The site on this DUF3775 domain-containing protein posed a problem of mixed chemistry. Aromatic rings and charges of both signs lay close together on its helices, beside a glycine-containing loop with backbone groups available for hydrogen bonding. An antibody Fv had to cover the greasy surfaces while finding partners for the polar ones. Every structure and outcome here is a computed prediction, with no measured affinity behind it.

Target sequence: MSVLKLTKTLDAEIVLEIIKLSDQSRNTERLMFQKLMTNQTQADAESPKRSLIDVLNSMSDEQVIELTALMWLGRGDYANETVKDAYLDALEVARKAFKREEVGYLVDKPLKAYLLKAMEFEADGAL

Starting antibody: VH: EVQLVESGGGLVQPGGSLRLSCAASGFTSSTTWAHWVRQAPGKGLEWVAYINLNVGDTDYADSVKGRFTISADTSKNTAYLQMNSLRAEDTAVYYCSRQNNPGASYPYLQYWGQGTLVTVSS VL: DIQMTQSPSSLSASVGDRVTITCRASQAVYNRLAWYQQKPGKAPKLLIYAATSLQSGVPSRFSGSGSGTDFTLTISSLQPEDFATYYCQSYDSPLTFGQGTKVEIK

Structure prediction before any mutation:
């Protein structure tokens, strides 16, 4: 069972759903790019990307702030003696600069790679 | 002290290939990003590619996607840019850039090499 | 895709003048904005990172301000060695440079 101890409002279930939708959305975009380059029939509607946007829009401001910080932690933007301190550094930046329009920023990131890595760091207790 | 040295530039025909190298020294093992940036003669700066050494993630400018591949060999402290299907508009000085901040920070372009010239001409 | 628009494209100023260069992002870039100086024939040099943080070794006459989408580089008292082209850059993916601002000393 995945449990997030770093976050106060964002739980593992939401994070795992975001990972799934981001992965599906990026796979769909790759296939559409290949088909557009060959002038073949357009792929089906971008349902996973729409679903990802809907999930992000339904989240509270604090949940989006925590998701952003968690993503940056997994991306390796912050290094510190502890995983918790690295997360708190990321969280401070995410909170200070937060605007709701930043949902668009998150949609385009490789969230699977970064969020899975962040969950690894939390589980291992080491960066 | 931190040092970056690019190599591998030269004259190449359209459709040809080149491999650029960026040898780094003085960097710590906690640096997470390597970049290539180019500048066509008389023009501004254009970001080309990055590799996130922490997770292996890469990205490319649209103008080079599908033709260029960034890679790294961390055991040699060297990043590479494989450039295929070269075009005249790829003519530029190519800089590599990395950061040396053990507190991990965003991939701002802290240190730059001297640049290596790539000329694509028939 | 983020577009970074600098203003002005060029300017001429006298030694001692206060010079202001602006950079506008087409979408928010948080504090992930840098300013670079480039002199002819040389590699760019980092001046400001995180929108406002002065890189080590950069003279204190340089400062950065702004947040979100609107950013400013200020040279409080222009010196002869400040003749250069200045670039802003968003450094959170996608990475994008402004078109540059050429500063000429009268």
């Amino acid at each position: 069972m995945s449990v997030l101890k770093l976050t106060k409002t964002l739980d593992a279930e939401i994070v795992l759903e975001i990972i799934k939708l981001s992965d599906q959305s990026r796979n769909t975009e790759r296939l559409m790019f290949q088909k557009l380059m060959t002038n073949q029939t357009q792929a089906d509607a971008e349902s996973p990307k729409r679903s990802l946007i809907d999930v992000l829009n339904s989240m509270s401001d604090e949940q989006v702030i925590e998701l952003t910080a968690l993503m940056w932690l997994g991306r390796g933007d912050y290094a510190n003696e502890t995983v918790k301190d690295a997360y708190l550094d990321a969280l401070e930046v995410a909170r200070k600069a937060f605007k709701r329009e930043e949902v668009g920023y998150l949609v385009d990131k490789p969230l699977k790679a970064y969020l899975l890595k962040a969950m690894e760091f939390e589980a291992d207790g080491a960066l | 002290e931190v040092q970056l040295v690019e190599s591998g530039g030269g004259l190449v025909q359209p459709g040809g290939s080149l491999r650029l190298s960026c040898a780094a020294s003085g960097f710590t093992s906690s640096t997470t990003w390597a970049h290539w940036v180019r500048q066509a003669p008389g023009k501004g700066l254009e970001w080309v590619a990055y590799i996130n050494l922490n997770v292996g993630d890469t990205d490319y400018a649209d103008s080079v996607k599908g033709r260029f591949t960034i890679s790294a060999d961390t055991s040699k402290n060297t990043a590479y840019l494989q450039m295929n299907s070269l075009r005249a508009e790829d003519t530029a000085v190519y800089y590599c850039s990395r950061q040396n901040n053990p507190g991990a920070s965003y991939p701002y372009l802290q240190y730059w090499g001297q640049g290596t010239l790539v000329t694509v001409s028939s | 895709d983020i577009q970074m628009t600098q203003s002005p494209s060029s300017l001429s100023a006298s030694v001692g003048d206060r010079v202001t260069i602006t950079c506008r992002a087409s979408q928010a870039v948080y504090n992930r904005l840098a300013w670079y100086q480039q002199k002819p024939g040389k590699a760019p040099k980092l001046l400001i990172y995180a929108a406002t943080s002065l890189q080590s070794g950069v003279p204190s006459r340089f400062s950065g301000s702004g947040s979100g989408t609107d950013f400013t580089l200020t040279i409080s008292s222009l010196q002869p060695e400040d003749f250069a082209t200045y670039y802003c850059q968003s450094y959170d993916s996608p990475l994008t440079f402004g078109q540059g601002t050429k500063v000429e000393i009268k």

Numbering runs sequentially along each chain rather than following an antibody scheme. Antibody residues are labelled heavy-chain or light-chain, and all others belong to the target.

In the starting model, the target's Arg75 was held between heavy-chain Trp33, Asn52 and Tyr106 and light-chain Asp92. Heavy-chain Val55 and Asp57 met Tyr114, heavy-chain Ser105 paired backbones with Asp77, and light-chain Tyr30 and Arg32 lay against Trp72.

## Round 1: light-chain 31 and 92

Light-chain asparagine 31 to tryptophan, with light-chain aspartate 92 to phenylalanine, scored below the running best, at this point the starting design. The asparagine had only grazed Val93, but the aspartate had formed salt bridges with Arg75 and Lys109 and a hydrogen bond to Tyr105. The variant had no reliable pose. Putting a neutral ring between two positive charges was the likelier problem, although the tryptophan may have contributed.

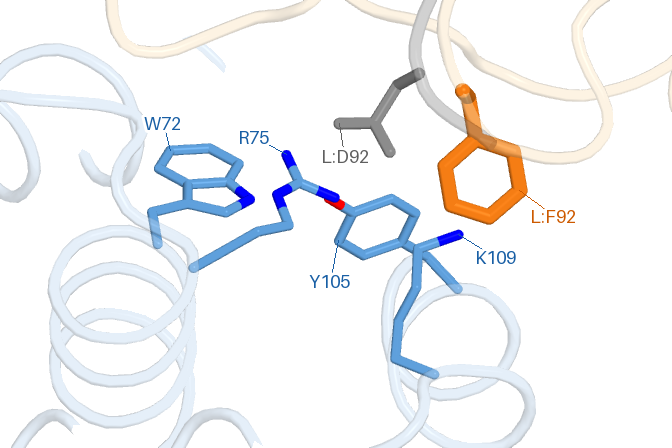
Light-chain aspartate 92 to phenylalanine is laid onto the earlier pose, with the old side chain gray, the new one orange, and the target's Trp72, Arg75, Tyr105 and Lys109 blue. Throughout, dashed lines are the polar contacts of just the one model drawn; the description keeps to bonds found in a majority of the models.

## Round 2: heavy-chain 32 and 33

Heavy-chain threonine 32 to isoleucine and tryptophan 33 to methionine scored level with the running best and were not kept. Position 32 made no lasting contact either way. Methionine gave up the tryptophan's packing against Arg75, while heavy-chain Asn54 gained a backbone hydrogen bond to Lys117. The ring seemed dispensable here, perhaps because the new bond compensated.

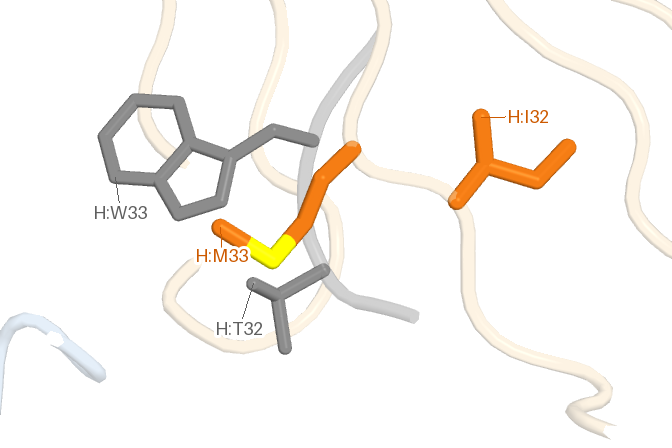
Heavy-chain tryptophan 33 to methionine and threonine 32 to isoleucine are shown with the old binder laid onto the new pose and no target residue near enough to draw.

## Round 3: heavy-chain 106 and light-chain 92

Pairing heavy-chain tyrosine 106 to threonine with light-chain aspartate 92 to glutamate left the score about unchanged, so the starting design stayed. Threonine lost the tyrosine's packing on Arg75 and Asp77. Glutamate preserved both salt bridges and the bond to Tyr105, but brought its charge near the similarly charged Asp77.

The pose shifted: heavy-chain Trp33 left Arg75, light-chain Tyr30 bonded to Glu102, and light-chain Arg32 settled against Asp77. Gains and losses apparently cancelled.

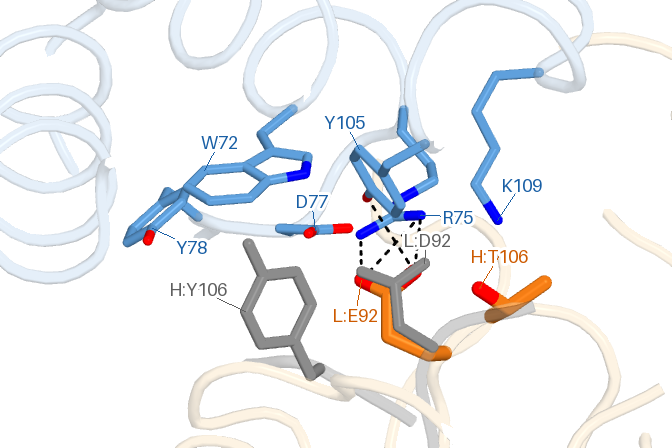
Light-chain aspartate 92 to glutamate and heavy-chain tyrosine 106 to threonine appear with the target's Arg75, Asp77, Tyr105 and Lys109.

## Round 4: light-chain 32

Light-chain arginine 32 to leucine scored below the running best. The arginine had lain against Trp72, uncomfortably close to the positive charge of Arg75. Leucine removed that charge, yet the complex could no longer be placed with confidence. The arginine's reach and polar tip probably mattered more than the repulsion.

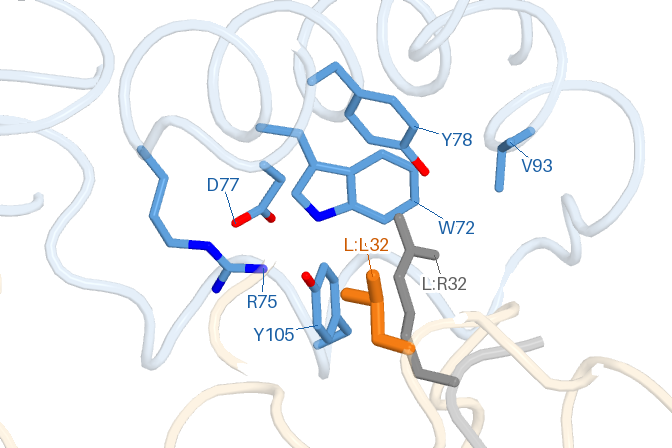
Light-chain arginine 32 to leucine is shown near the target's Trp72, Arg75 and Asp77.

## Round 5: heavy-chain 106 and light-chain 32

With heavy-chain tyrosine 106 to isoleucine and light-chain arginine 32 to tyrosine, the design scored on a par with the running best, which it did not replace. Isoleucine merely brushed Asp77, where the old ring had packed on both Asp77 and Arg75. The new light-chain tyrosine kept the Trp72 contact and both packed against and hydrogen-bonded to Asp77. This suggested that a long, polar-tipped side chain could serve at light-chain 32 without being charged.

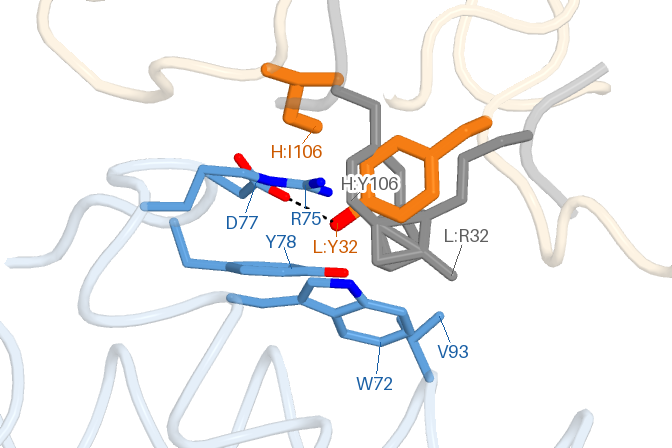
Light-chain arginine 32 to tyrosine and heavy-chain tyrosine 106 to isoleucine are drawn beside the target's Trp72, Arg75 and Asp77.

## Round 6: light-chain 32

Light-chain arginine 32 to threonine came in below the running best. No trustworthy pose emerged, but threonine was presumably too short to reproduce the arginine's packing on Trp72. A hydroxyl without the tyrosine's reach did not seem to be enough.

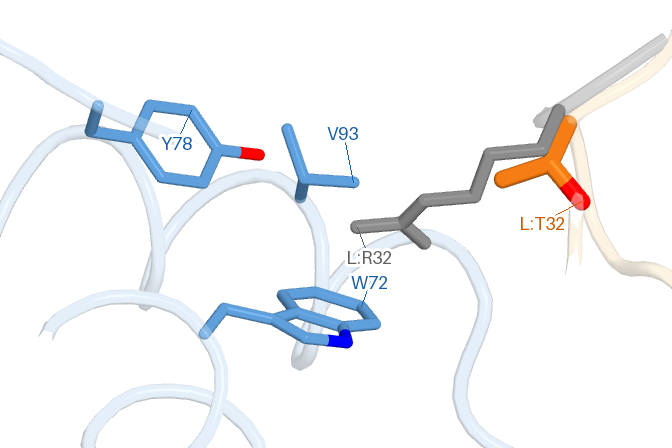
Light-chain arginine 32 to threonine is laid onto the earlier pose near the target's Trp72, Tyr78 and Val93.

## Round 7: heavy-chain 54

Heavy-chain asparagine 54 to histidine scored much the same as the running best and was not carried forward. The asparagine had skimmed Gly74, Arg75, Gly76 and Phe121, whereas histidine packed on Lys117. Heavy-chain Ser105 also gained a backbone bond with Gly76, and heavy-chain Tyr106 reached Tyr78. The contacts did not explain why these additions brought no benefit.

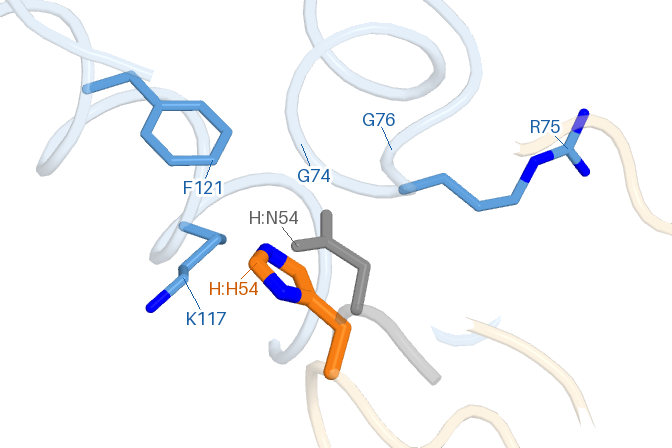
Heavy-chain asparagine 54 to histidine is shown among the target's Gly74, Arg75, Gly76, Lys117 and Phe121.

## Round 8: heavy-chain 29 and light-chain 30

Heavy-chain serine 29 to tyrosine, together with light-chain tyrosine 30 to phenylalanine, scored above the starting design and became the running best. Neither residue at heavy-chain 29 held a steady contact, and the phenylalanine packed on Trp72, Ala97, Glu102 and Tyr105 just as its predecessor had. Shedding a hydroxyl might have suited that largely hydrophobic patch, but the contacts offered no explanation and neither substitution was tested alone.

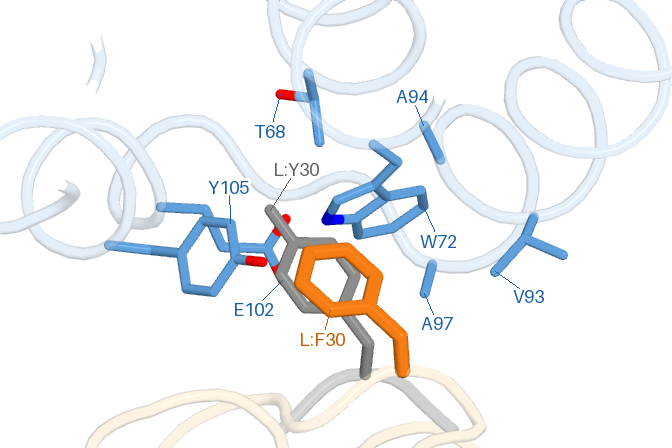
Light-chain tyrosine 30 to phenylalanine appears with the target's Trp72, Ala97, Glu102 and Tyr105.

## Round 9: light-chain 30 and 32

Light-chain phenylalanine 30 to valine and arginine 32 to glutamine scored far below the running best. Both original residues had packed on Trp72, and the arginine had by now formed a salt bridge with Asp77. The variant's pose was too uncertain to read. Shrinking the ring while removing the charge plausibly undermined two neighbouring supports at once.

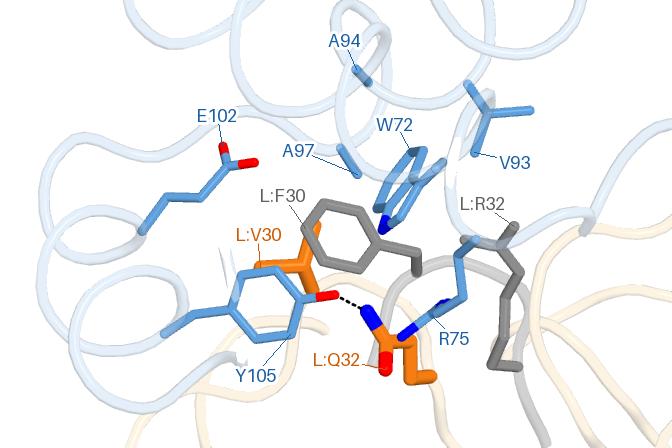
Light-chain phenylalanine 30 to valine and arginine 32 to glutamine are shown with the target's Trp72, Arg75, Glu102 and Tyr105.

## Round 10: heavy-chain 102 and light-chain 30

The combination of heavy-chain proline 102 to histidine and light-chain phenylalanine 30 to leucine scored below the running best. The proline had lightly touched Ala79 and Asn80, while the phenylalanine had spanned the patch between Trp72 and Tyr105. With no dependable pose, the cause remained open: leucine may have been a poor stand-in for a flat ring, or losing the proline may have loosened CDR-H3.

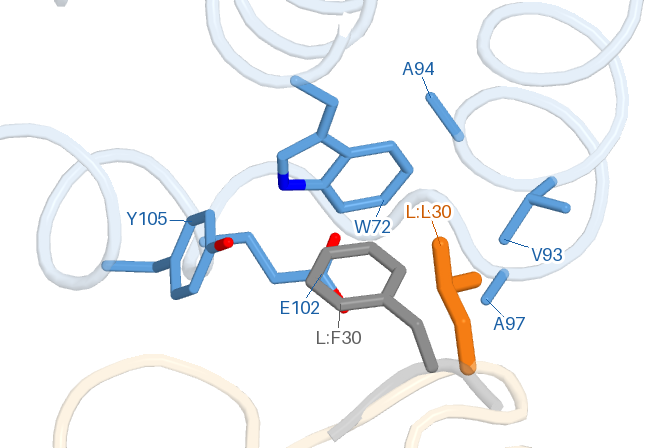
Light-chain phenylalanine 30 to leucine is laid onto the earlier pose beside the target's Trp72, Ala97, Glu102 and Tyr105.

## Round 11: light-chain 31

Light-chain asparagine 31 to proline scored above the running best and was kept. Its packing moved from Val93 to Ala97, and its neighbours rearranged. Light-chain Arg32 gained a salt bridge with Glu102 and packed on Tyr105, while light-chain Asp92 added a backbone hydrogen bond to Lys109. Light-chain Phe30 lost its contacts with Trp72, Ala97 and Glu102. Proline restricts the backbone, and it probably favored a CDR-L1 shape that traded ring packing for better charge pairing.

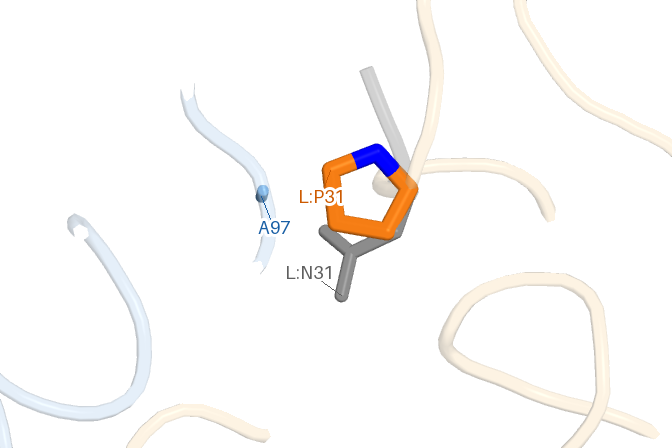
Light-chain asparagine 31 to proline is shown next to the target's Ala97, with the old binder laid onto the new pose.

## Round 12: heavy-chain 54 and 106

Heavy-chain asparagine 54 to glycine plus tyrosine 106 to arginine scored far below the running best. The asparagine had been just within reach of Arg75 and Gly76, and the tyrosine had been resting on Trp72. The variant could not be positioned reliably. Another positive charge near Arg75 could have been responsible, as could the flexibility glycine brought to CDR-H2.

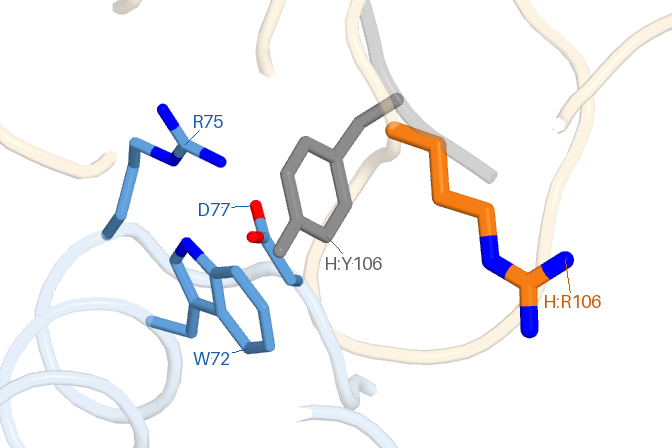
Heavy-chain tyrosine 106 to arginine is laid onto the earlier pose near the target's Trp72, Arg75 and Asp77.

## Round 13: heavy-chain 101 and light-chain 94

Heavy-chain asparagine 101 to phenylalanine, with light-chain proline 94 to serine, landed far below the running best. Neither original residue had touched the target consistently, yet the variant had no convincing pose. Any explanation was likely to be indirect, through the shapes of the two CDR3 loops.

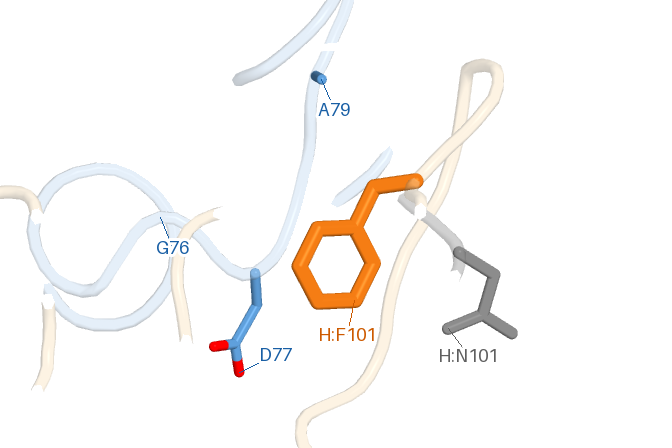
Heavy-chain asparagine 101 to phenylalanine is drawn with the target's Gly76, Asp77 and Ala79.

## Round 14: heavy-chain 101

On its own, heavy-chain asparagine 101 to phenylalanine also scored far below the running best. The ring packed on Ala79, where the asparagine had made no steady contact, so lost contacts did not account for the result. The small polar residue may have supported CDR-H3 from within. This substitution was enough to explain the previous round, leaving the effect of the light-chain serine unknown.

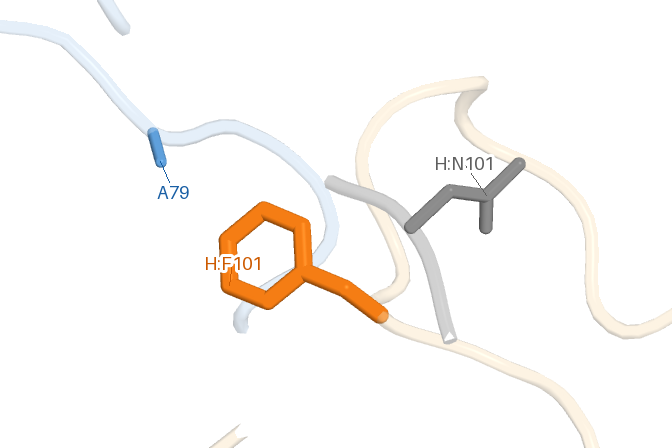
Heavy-chain asparagine 101 to phenylalanine appears beside the target's Ala79.

## Round 15: heavy-chain 32 and 104

Heavy-chain threonine 32 to proline and alanine 104 to proline scored above the running best, and both were carried forward. The threonine had made no lasting contact, but its replacement packed on Gly76. Position 104 went from grazing Asp77 to packing on Tyr78. Elsewhere in the heavy chain, Ser30 gained a backbone hydrogen bond to Asn80, Asn52 packed on Tyr114 and Asn54 on Arg75. The prolines may have steadied their loops while supplying compact packing surfaces, though their contributions could not be separated.

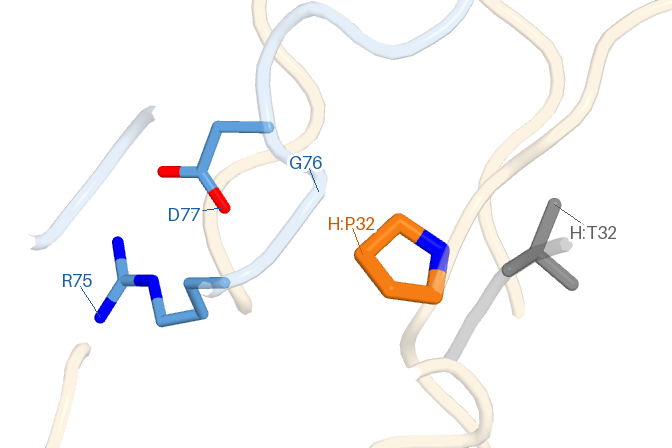
Heavy-chain threonine 32 to proline is shown with the target's Arg75, Gly76 and Asp77.

## Round 16: heavy-chain 105 and 106

Heavy-chain serine 105 to threonine, with tyrosine 106 to histidine, scored above the running best and took its place. Threonine retained the backbone pairing with Asp77 and added a hydrogen bond to that residue's backbone. The tyrosine had packed on Asp77 and bonded to Tyr78; histidine bonded to both and packed on both, as well as on Trp72. A compact ring with two nitrogens seemed well matched to this aromatic and acidic corner, although the credit belonged to the pair.

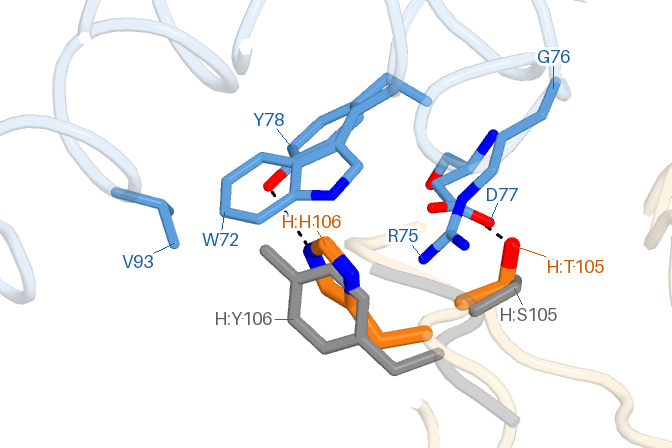
Heavy-chain tyrosine 106 to histidine and serine 105 to threonine are drawn among the target's Trp72, Gly76, Asp77 and Tyr78.

## Round 17: heavy-chain 30 and light-chain 92

Heavy-chain serine 30 to leucine and light-chain aspartate 92 to glutamate scored far below the running best. Leucine lost the backbone bond to Asn80. Glutamate kept both salt bridges and the Tyr105 contacts but lost the backbone bond to Lys109, and heavy-chain Asn54 came off Arg75. Glutamate had been tolerated in round 3, before those contacts formed, so either the leucine was at fault or the fit had become less forgiving.

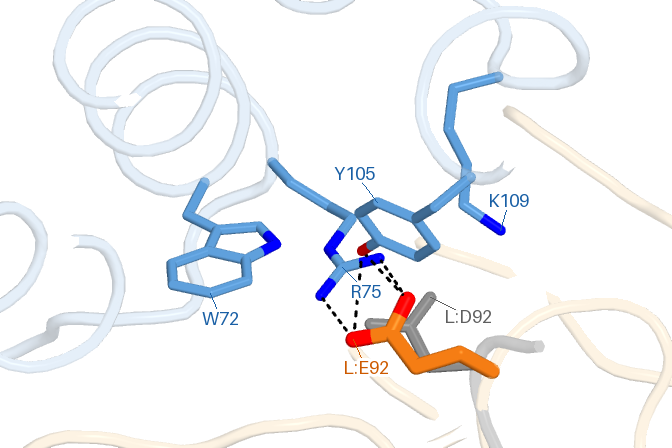
Light-chain aspartate 92 to glutamate is shown with the target's Trp72, Arg75, Tyr105 and Lys109.

## What this target wants from a binder

The best design overall came from round 16. It scored far above the start and had a confidently predicted interface. It carried heavy-chain Tyr29, Pro32, Pro104, Thr105 and His106, and light-chain Phe30 and Pro31.

Final antibody: VH: EVQLVESGGGLVQPGGSLRLSCAASGFTYSTPWAHWVRQAPGKGLEWVAYINLNVGDTDYADSVKGRFTISADTSKNTAYLQMNSLRAEDTAVYYCSRQNNPGPTHPYLQYWGQGTLVTVSS VL: DIQMTQSPSSLSASVGDRVTITCRASQAVFPRLAWYQQKPGKAPKLLIYAATSLQSGVPSRFSGSGSGTDFTLTISSLQPEDFATYYCQSYDSPLTFGQGTKVEIK

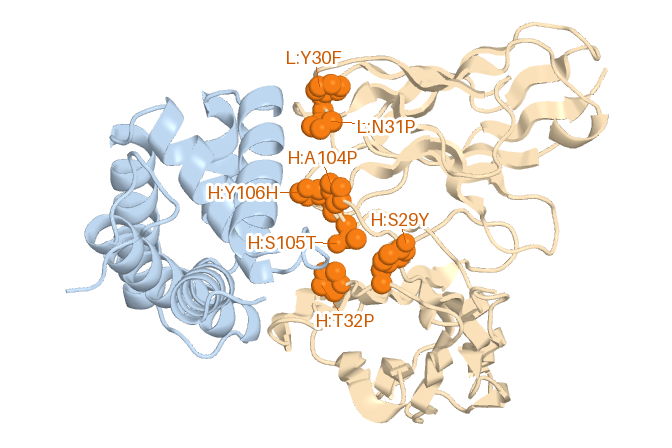
The final complex is shown with the target pale blue, the binder pale orange, and side chains that differ from the start as orange spheres.

The predictions favored an acid at light-chain 92, with aspartate the safer choice, bridging the target's Arg75 and Lys109 and bonding to Tyr105. Light-chain 32 called for a long, polar-tipped side chain, and arginine there ended up paired with Glu102. Proline suited light-chain 31. Every design that advanced had an aromatic ring at light-chain 30, although it held no steady contact in the final model.

Along the target's loop from Gly76 to Asn80, the models preferred compact packing and hydrogen bonds: prolines at heavy-chain 32 and 104, threonine and histidine at 105 and 106, and serine at 30, with neighbouring Tyr29 eventually resting on Asn80. Support for these came from paired substitutions. Heavy-chain Trp33, Asn52 and Asn54 surrounded Arg75, while heavy-chain Val55 and Asp57 gave Tyr114 a hydrophobic neighbour and a hydrogen-bond partner.

The predictions argued most directly against leucine or threonine at light-chain 32 and phenylalanine at heavy-chain 101. Less certainly, they disfavored removing the acid at light-chain 92, putting an aliphatic residue at light-chain 30, or placing arginine at heavy-chain 106. Added contacts alone did not guarantee better predicted binding, and the modelled gains often came with loop changes that also repositioned neighbouring residues.